The target is a DUF4160 domain-containing protein from Bifidobacterium, and the sequence shown may be a single domain of it.

Target sequence: MPEIWFEDVAGYEFYVTSNDGGHGVHFHIKRNNSYRLARFVLTADGDVVVDSTTLDAKTTRKIQLYIRRNWNGFVQAWRSFFGNCHFDK

The binder is a 94-residue minibinder that starts as: QRPALVFRAGGGGLGSPRARRRFARRFSRLLRRVIRDPAAFTPRDLRSFSRDEVVAMFFHLNNMIVKTGISPALARRVQNRFYAVLSERMRELQ

In silico complex, binder last:
């Protein structure tokens, strides 16, 4: 049975806010009630740039790689929620 | 500001470990059906999945497809159809 969880990033949550819709595709990181722990920008060429982070380098890199591995899913979720997308990078 | 769309990579937003295992089994079964006939897959097939489960499918689909070992051409067709159906279902759930 395929494993559908990525244990390396378990416990962190990806989110967007309603105000994000005019910007290039990006996701914020939260954990519990701690918001804006990091911000990752997806690029048109299928990569992920760390815009800002409060997390240590290892954790930031793990989340970055998780988003990159699932780049299409993140872009499609953005498009589904906002109805459009573009890339700032 | 308050989050508008949230998902948990580890599946925490899907409830208990039992609930997550049940979702995994149901998602896997659905994927096998879609692989057999992608054109037959519609938003009606997602009615038994919660909003959180539909959101989770966006983020886990690639890993699920890769583990099936299907050809790249078929994987692309399944992925494209799946995202189209997921997007329609999200609009219905608005």
């Amino acid at each position: 049975m395929p494993e559908i969880w990525f244990e390396d990033v378990a416990g962190y949550e990806f989110y967007v806010t309603s105000n994000d819709g005019g910007h290039g595709v990006h996701f914020h990181i939260k954990r519990n009630n701690s918001y804006r722990l990091a911000r990752f920008v997806l690029t048109a060429d299928g990569d992920v740039v760390v815009d800002s982070t409060t997390l240590d380098a290892k954790t930031t890199r793990k989340i970055q790689l998780y988003i990159r591995r699932n780049w299409n899913g993140f872009v499609q979720a953005w498009r589904s929620f906002f109805g459009n997308c573009h890339f700032d990078k | 500001q308050r989050p508008a769309l949230v998902f948990r990579a580890g599946g925490g937003g899907l409830g208990s470990p039992r609930a997550r295992r049940r979702f995994a089994r149901r998602f896997s079964r659905l994927l096998r059906r879609v692989i057999r006939d992608p054109a037959a897959f519609t938003p009606r097939d997602l009615r038994s999945f919660s909003r959180d489960e539909v959101v989770a499918m966006f983020f886990h689909l690639n890993n699920m497809i890769v583990k099936t070992g299907i050809s790249p051409a078929l994987a692309r067709r399944v992925q494209n159809r799946f995202y189209a159906v997921l997007s329609e279902r999200m609009r219905e759930l608005q």

The site on the target includes a strand running from E13 to T17, a helical stretch from Y66 to F81, and the N-terminal loop around I4, W5 and F6. The binder meets it mainly with a short strand, the loop before it, and its third and fourth helices.

Every structure here is computed, and every gain, loss or tie is an estimate rather than a measurement. Each candidate is compared with its parent, the best design so far. Substitutions are always in the binder.

## Candidate 1: position 14

With L to H at position 14, the complex is predicted to hold about as tightly as the parent's. This loop residue grazes target W5 as leucine and target E13 as histidine. Neither makes a substantial contact, and the parent stays.

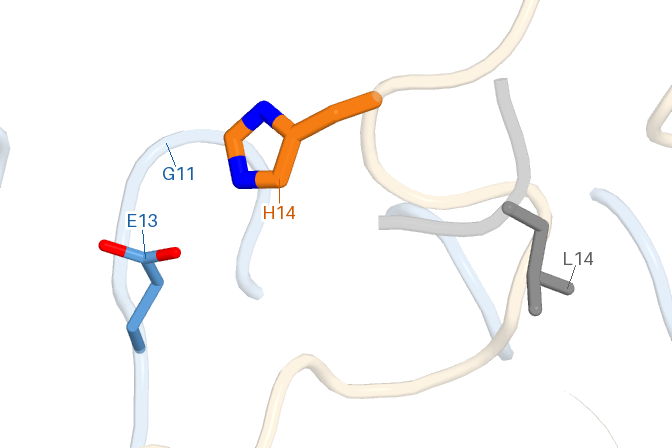
L to H at position 14 near target G11 and E13, with the old side chain gray, the new one orange and target residues blue. Each close-up shows one of several predicted models, with close polar atoms joined by dashes; the text goes by what most predictions agree on, which may be fewer bonds.

## Candidate 2: positions 5 and 60

Introduced together, L to N at position 5 and H to N at position 60 are a predicted improvement for binding. In the loop, binder L5 packed on target V16 and F81 and made a backbone hydrogen bond with V16, whereas N5 only brushes V16 and T17. In helix 3, binder H60 lay against target F6, while N60 rests on W5 and hydrogen bonds to Y66. Binder F59 also gains contact with target F14.

The small amide may suit the tyrosine's polar end, though the two substitutions cannot be credited separately. Both carry forward.

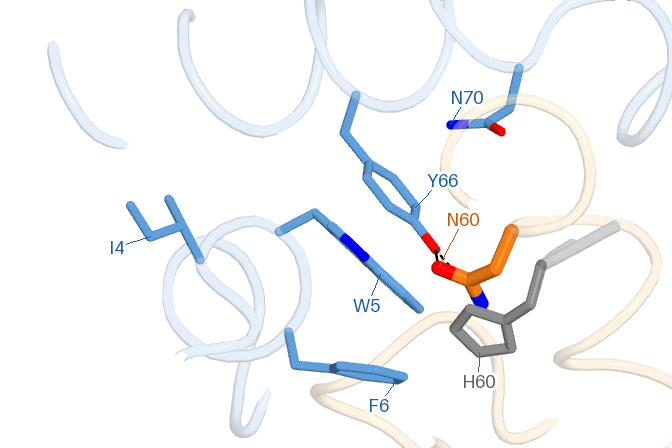
H to N at position 60, with target I4, W5, F6, Y66 and N70.

## Candidate 3: positions 63 and 79

After N to R at position 63 and Q to M at position 79, modelled binding deteriorates sharply. Binder N63, in helix 3, sat lightly against target Y66, R69 and N70. Arginine instead reaches I4 and W5, hydrogen bonding to the I4 backbone. Position 79, in helix 4, skims target N72 either way.

Binder residues 4 to 6 gain contacts, but F59 loses target F14 and F27, and F7 loses target V16. A long cation near target R69 may unsettle this packing, although its effect is not isolated. Neither substitution is kept.

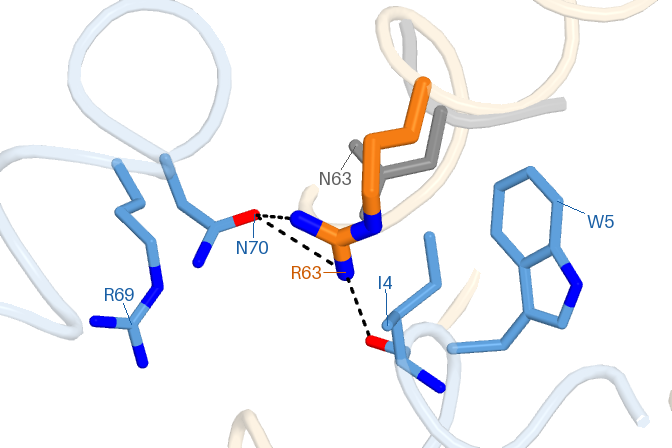
N to R at position 63, with target I4, W5, R69 and N70.

## Candidate 4: position 59

The binder carrying F to M at position 59 is predicted to outperform the parent. In helix 3, F59 packed among target F14, F27, F74 and A77. Methionine keeps the aromatic partners and a hydrogen bond to Y66 involving the backbone, giving up A77. A flexible hydrophobic chain plausibly fits between these rings more comfortably than another rigid ring. This candidate becomes the parent.

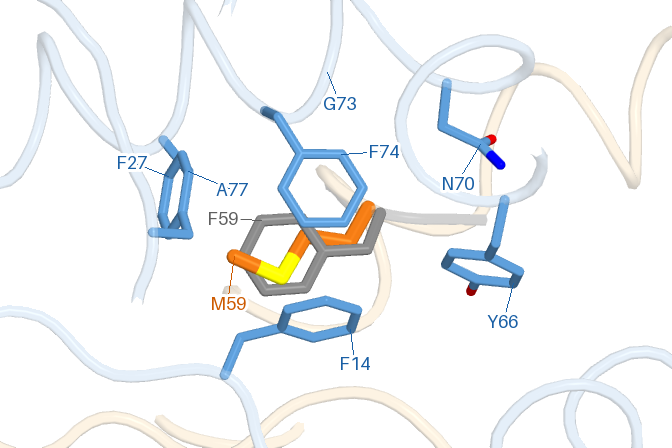
F to M at position 59, with target residues including F14, F27, Y66, F74 and A77.

## Candidate 5: position 67

The variant with K to I at position 67 is expected to bind about as tightly as the parent. Binder K67, in helix 3, only grazed target E3 and W5, and isoleucine finds no lasting partner. The salt bridge from binder R8 to target E13 also disappears, without evident cost. The parent is retained.

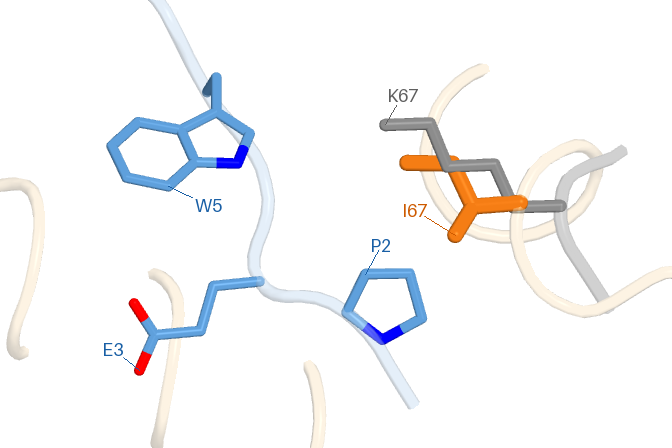
K to I at position 67, with target P2, E3 and W5.

## Candidate 6: position 67

K to E at position 67 is computed to be a neutral change for binding. Glutamate trades the faint contacts with target E3 and W5 for packing on P2. Tolerance of a charge reversal suggests that the lysine's charge matters little here. The parent stands.

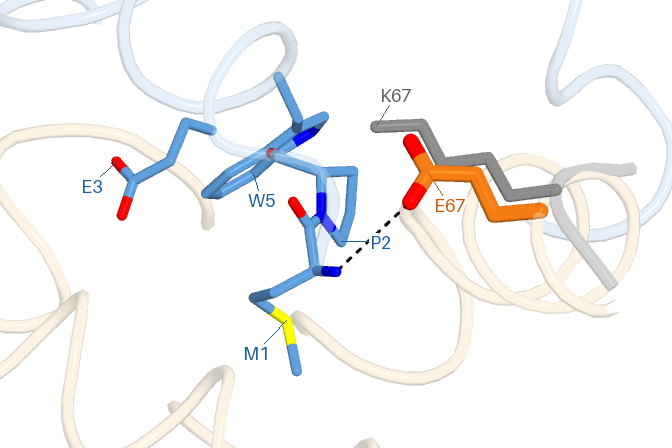
K to E at position 67, with target M1, P2, E3 and W5.

## Candidate 7: positions 9 and 67

Predicted binding declines after A to M at position 9 and K to Q at position 67. In the binder's strand, A9 lightly touched target E13 and F14. Methionine makes a backbone hydrogen bond with F14 and packs on F14, Y15, V16, F27 and F81. Binder Q67 shifts from target E3 and W5 to M1, and binder F23 loses target F6.

Since position 67 has tolerated other residues, crowding at position 9 is the likelier, though unproven, cause. Both are dropped.

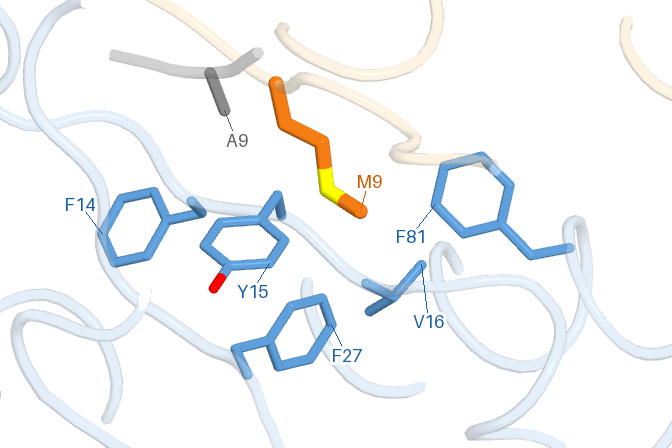
A to M at position 9, with target F14, Y15, V16, F27 and F81.

## Candidate 8: position 4

Carrying A to H at position 4, the binder matches the parent in predicted binding. Both residues merely skim target T17 and S18 from the loop, so the ring adds little. Binder F23 again loses target F6, here with no apparent penalty. Alanine stays.

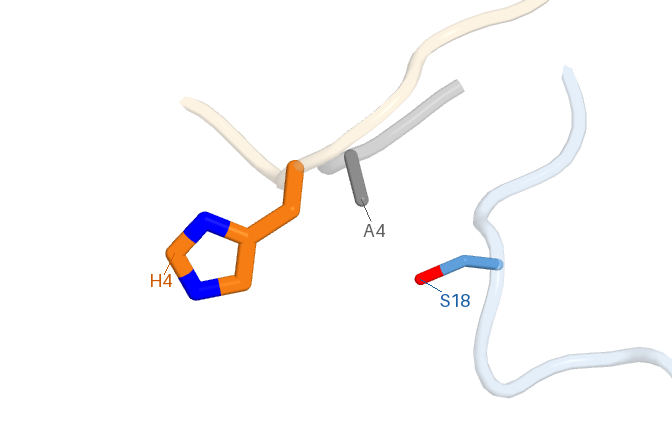
A to H at position 4, beside target S18.

## Candidate 9: position 24

With A to L at position 24, the modelled complex is about as tight as the parent's. In helix 1, alanine brushed target E3, W5 and F6, while leucine packs on F6. The contacts do not explain why this hydrophobic pairing earns nothing. The parent is unchanged.

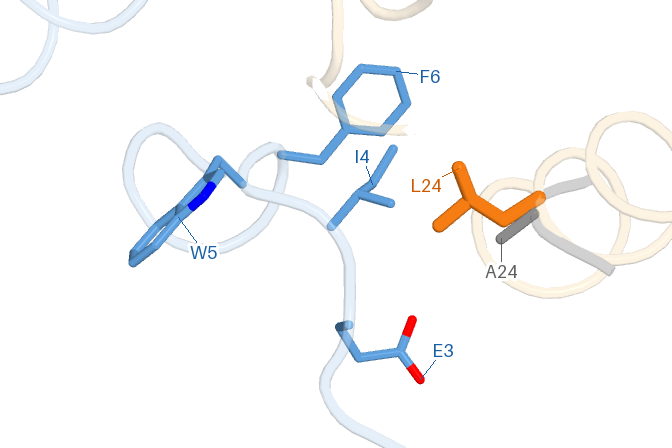
A to L at position 24, with target E3, I4, W5 and F6.

## Candidate 10: positions 7 and 9

Together, F to L at position 7 and A to Q at position 9 are a predicted setback for binding. From the strand, binder F7 packed on target V16 and F81. Leucine makes a backbone hydrogen bond with V16 but loses that packing. Glutamine, like alanine, only grazes target E13 and F14. Lost hydrophobic cover is a plausible cause, though the glutamine may contribute. Neither is kept.

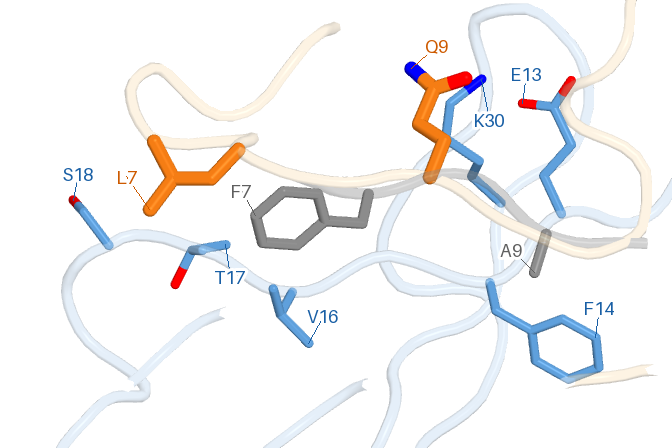
F to L at position 7 and A to Q at position 9, with target E13, F14, V16, T17, S18 and K30.

## Candidate 11: position 58

Computed binding falls steeply after F to L at position 58. In helix 3, phenylalanine lay across target Q76, A77 and S80. Leucine keeps Q76 and A77 but exchanges S80 for G73. New contacts from binder A9 to target F81 and from M59 to target N70 do not compensate. A broad, flat ring probably covers this helical surface better, and F58 stays.

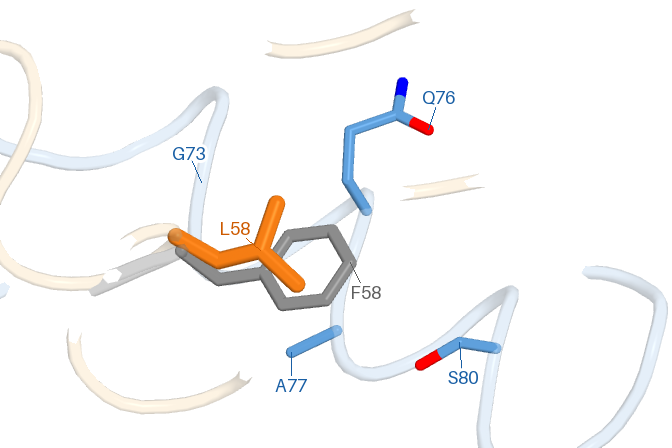
F to L at position 58, with target G73, Q76, A77 and S80.

## Candidate 12: position 9

The binder with A to F at position 9 is predicted to underperform the parent by a wide margin. Where alanine made only glancing contact, phenylalanine packs on target F14, V16, F27 and F81, with a backbone hydrogen bond to F14.

Meanwhile, binder F7 moves from target V16 to T17 and S18, binder R8 meets target K30, and binder V55 and M90 both lose target F81. The ring seems to win its contacts by displacing its neighbours. Alanine is retained.

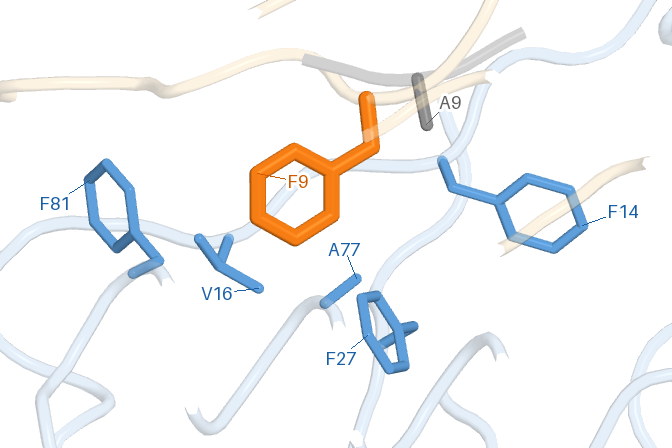
A to F at position 9, with target F14, V16, F27, A77 and F81.

## Candidate 13: positions 7 and 13

With F to W at position 7 and G to S at position 13, the complex is expected to be weaker than the parent's. Tryptophan keeps target V16 and F81, adds S18 and F82, and makes a backbone hydrogen bond with V16. In the loop, serine loses glycine's faint contact with target E13. Binder A56 gains target W5, while F23 loses target F6.

The larger ring may fit awkwardly, or the loop may need glycine's flexibility, and this pair cannot distinguish the two. The parent stays.

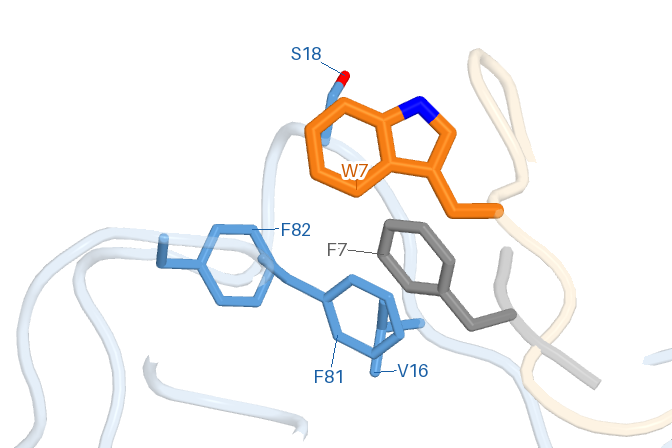
F to W at position 7, with target V16, S18, F81 and F82.

## Candidate 14: positions 5 and 7

N to L at position 5 with F to L at position 7 is a predicted step back for binding. The restored binder L5 only brushes target T17 and S18, much as asparagine did. Binder L7 gives up packing on target V16 and F81 and just grazes Y15 and V16. Both candidates with L7 fare worse, which points toward the lost ring without isolating it. Both substitutions are discarded.

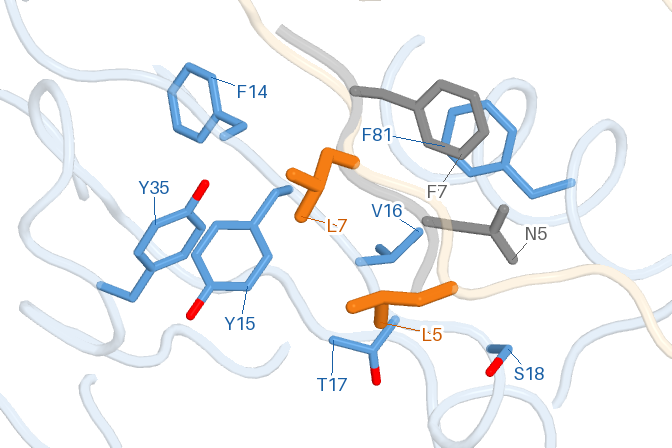
F to L at position 7 and N to L at position 5, with target residues including Y15, V16, T17, S18 and F81.

## Candidate 15: position 55

Modelled binding deteriorates greatly after V to P at position 55. Valine packed on target F81, whereas proline holds no stable contact. Proline also lacks a backbone hydrogen-bond donor and may distort helix 3, which carries binder F58 and M59. Valine remains.

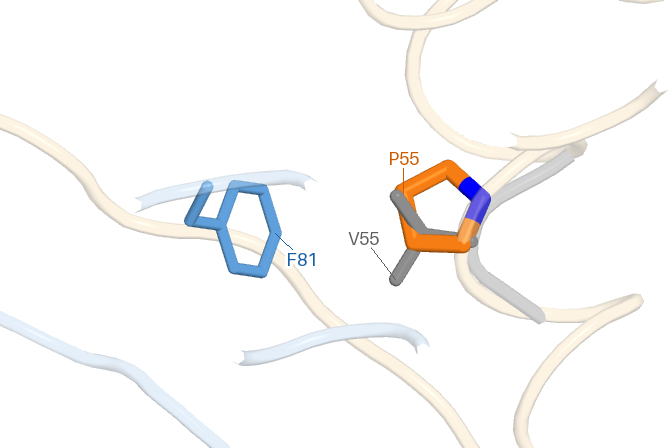
V to P at position 55, beside target F81.

## Candidate 16: positions 63 and 79

The binder carrying N to D at position 63 and Q to E at position 79 is predicted to outperform the parent. Binder N63 had a backbone-mediated hydrogen bond with target N70. Aspartate keeps it, adds further hydrogen bonding to N70 and forms a salt bridge with target R69. Binder N62 also gains packing and hydrogen bonding with N70. Binder E79 just reaches target N72, where glutamine had no steady contact.

Charge complementarity with R69 would fit both this result and the loss with arginine, but position 79 changes in both cases. The pair carries forward.

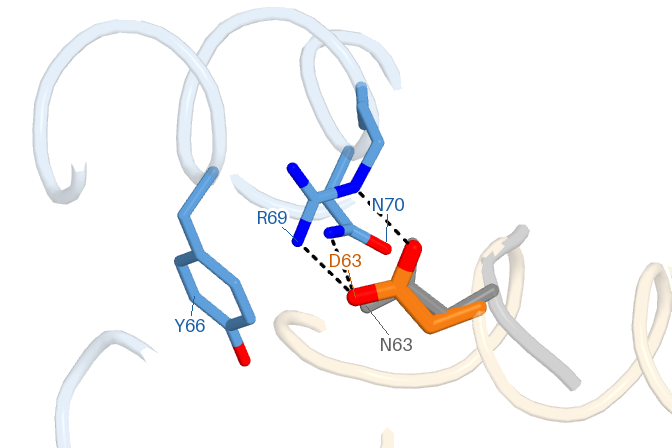
N to D at position 63, with target Y66, R69 and N70.

## What this target wants

Candidate 16 is the best design overall, with a confidently modelled interface and far better predicted binding than the start. It carries N5, M59, N60, D63 and E79.

Final sequence: QRPANVFRAGGGGLGSPRARRRFARRFSRLLRRVIRDPAAFTPRDLRSFSRDEVVAMFMNLNDMIVKTGISPALARRVENRFYAVLSERMRELQ

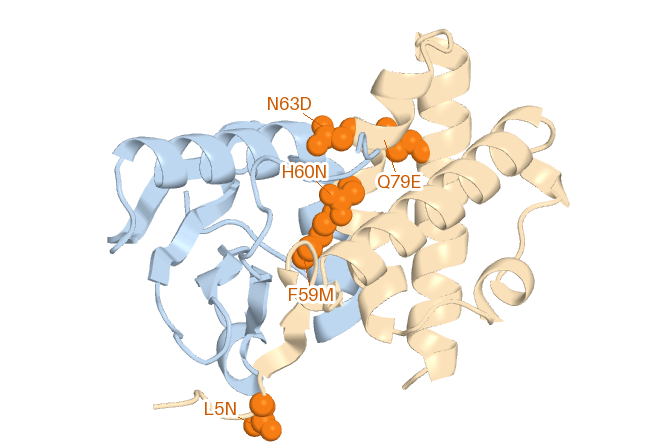
The final complex, with the target pale blue, the binder pale orange and side chains that differ from the start as orange spheres.

The predictions favor a closely fitted hydrophobic centre on helix 3: flexible methionine at binder position 59 among target F14, F27 and F74, an aromatic ring at 58 across Q76, A77 and S80, and valine at 55 against F81. In the binder's strand, which pairs with target F14 and V16, they favor a small residue at 9 and, less certainly, phenylalanine at 7.

Beside this centre they favor short polar side chains, with asparagine at binder position 60 for target Y66 and aspartate at 63 for R69 and N70. Each arrived with a second substitution, so its own share is uncertain. Binder Y83 meets target N72, G73 and Q76 in both the starting and final models but is untested, while positions 4, 14, 24 and 67 tolerate the single substitutions tried.

The predictions argue against bulk at 9, leucine at 58, proline at 55 and probably arginine at 63. Extra contacts are a poor guide here, since a larger side chain can gain them while its neighbours lose theirs.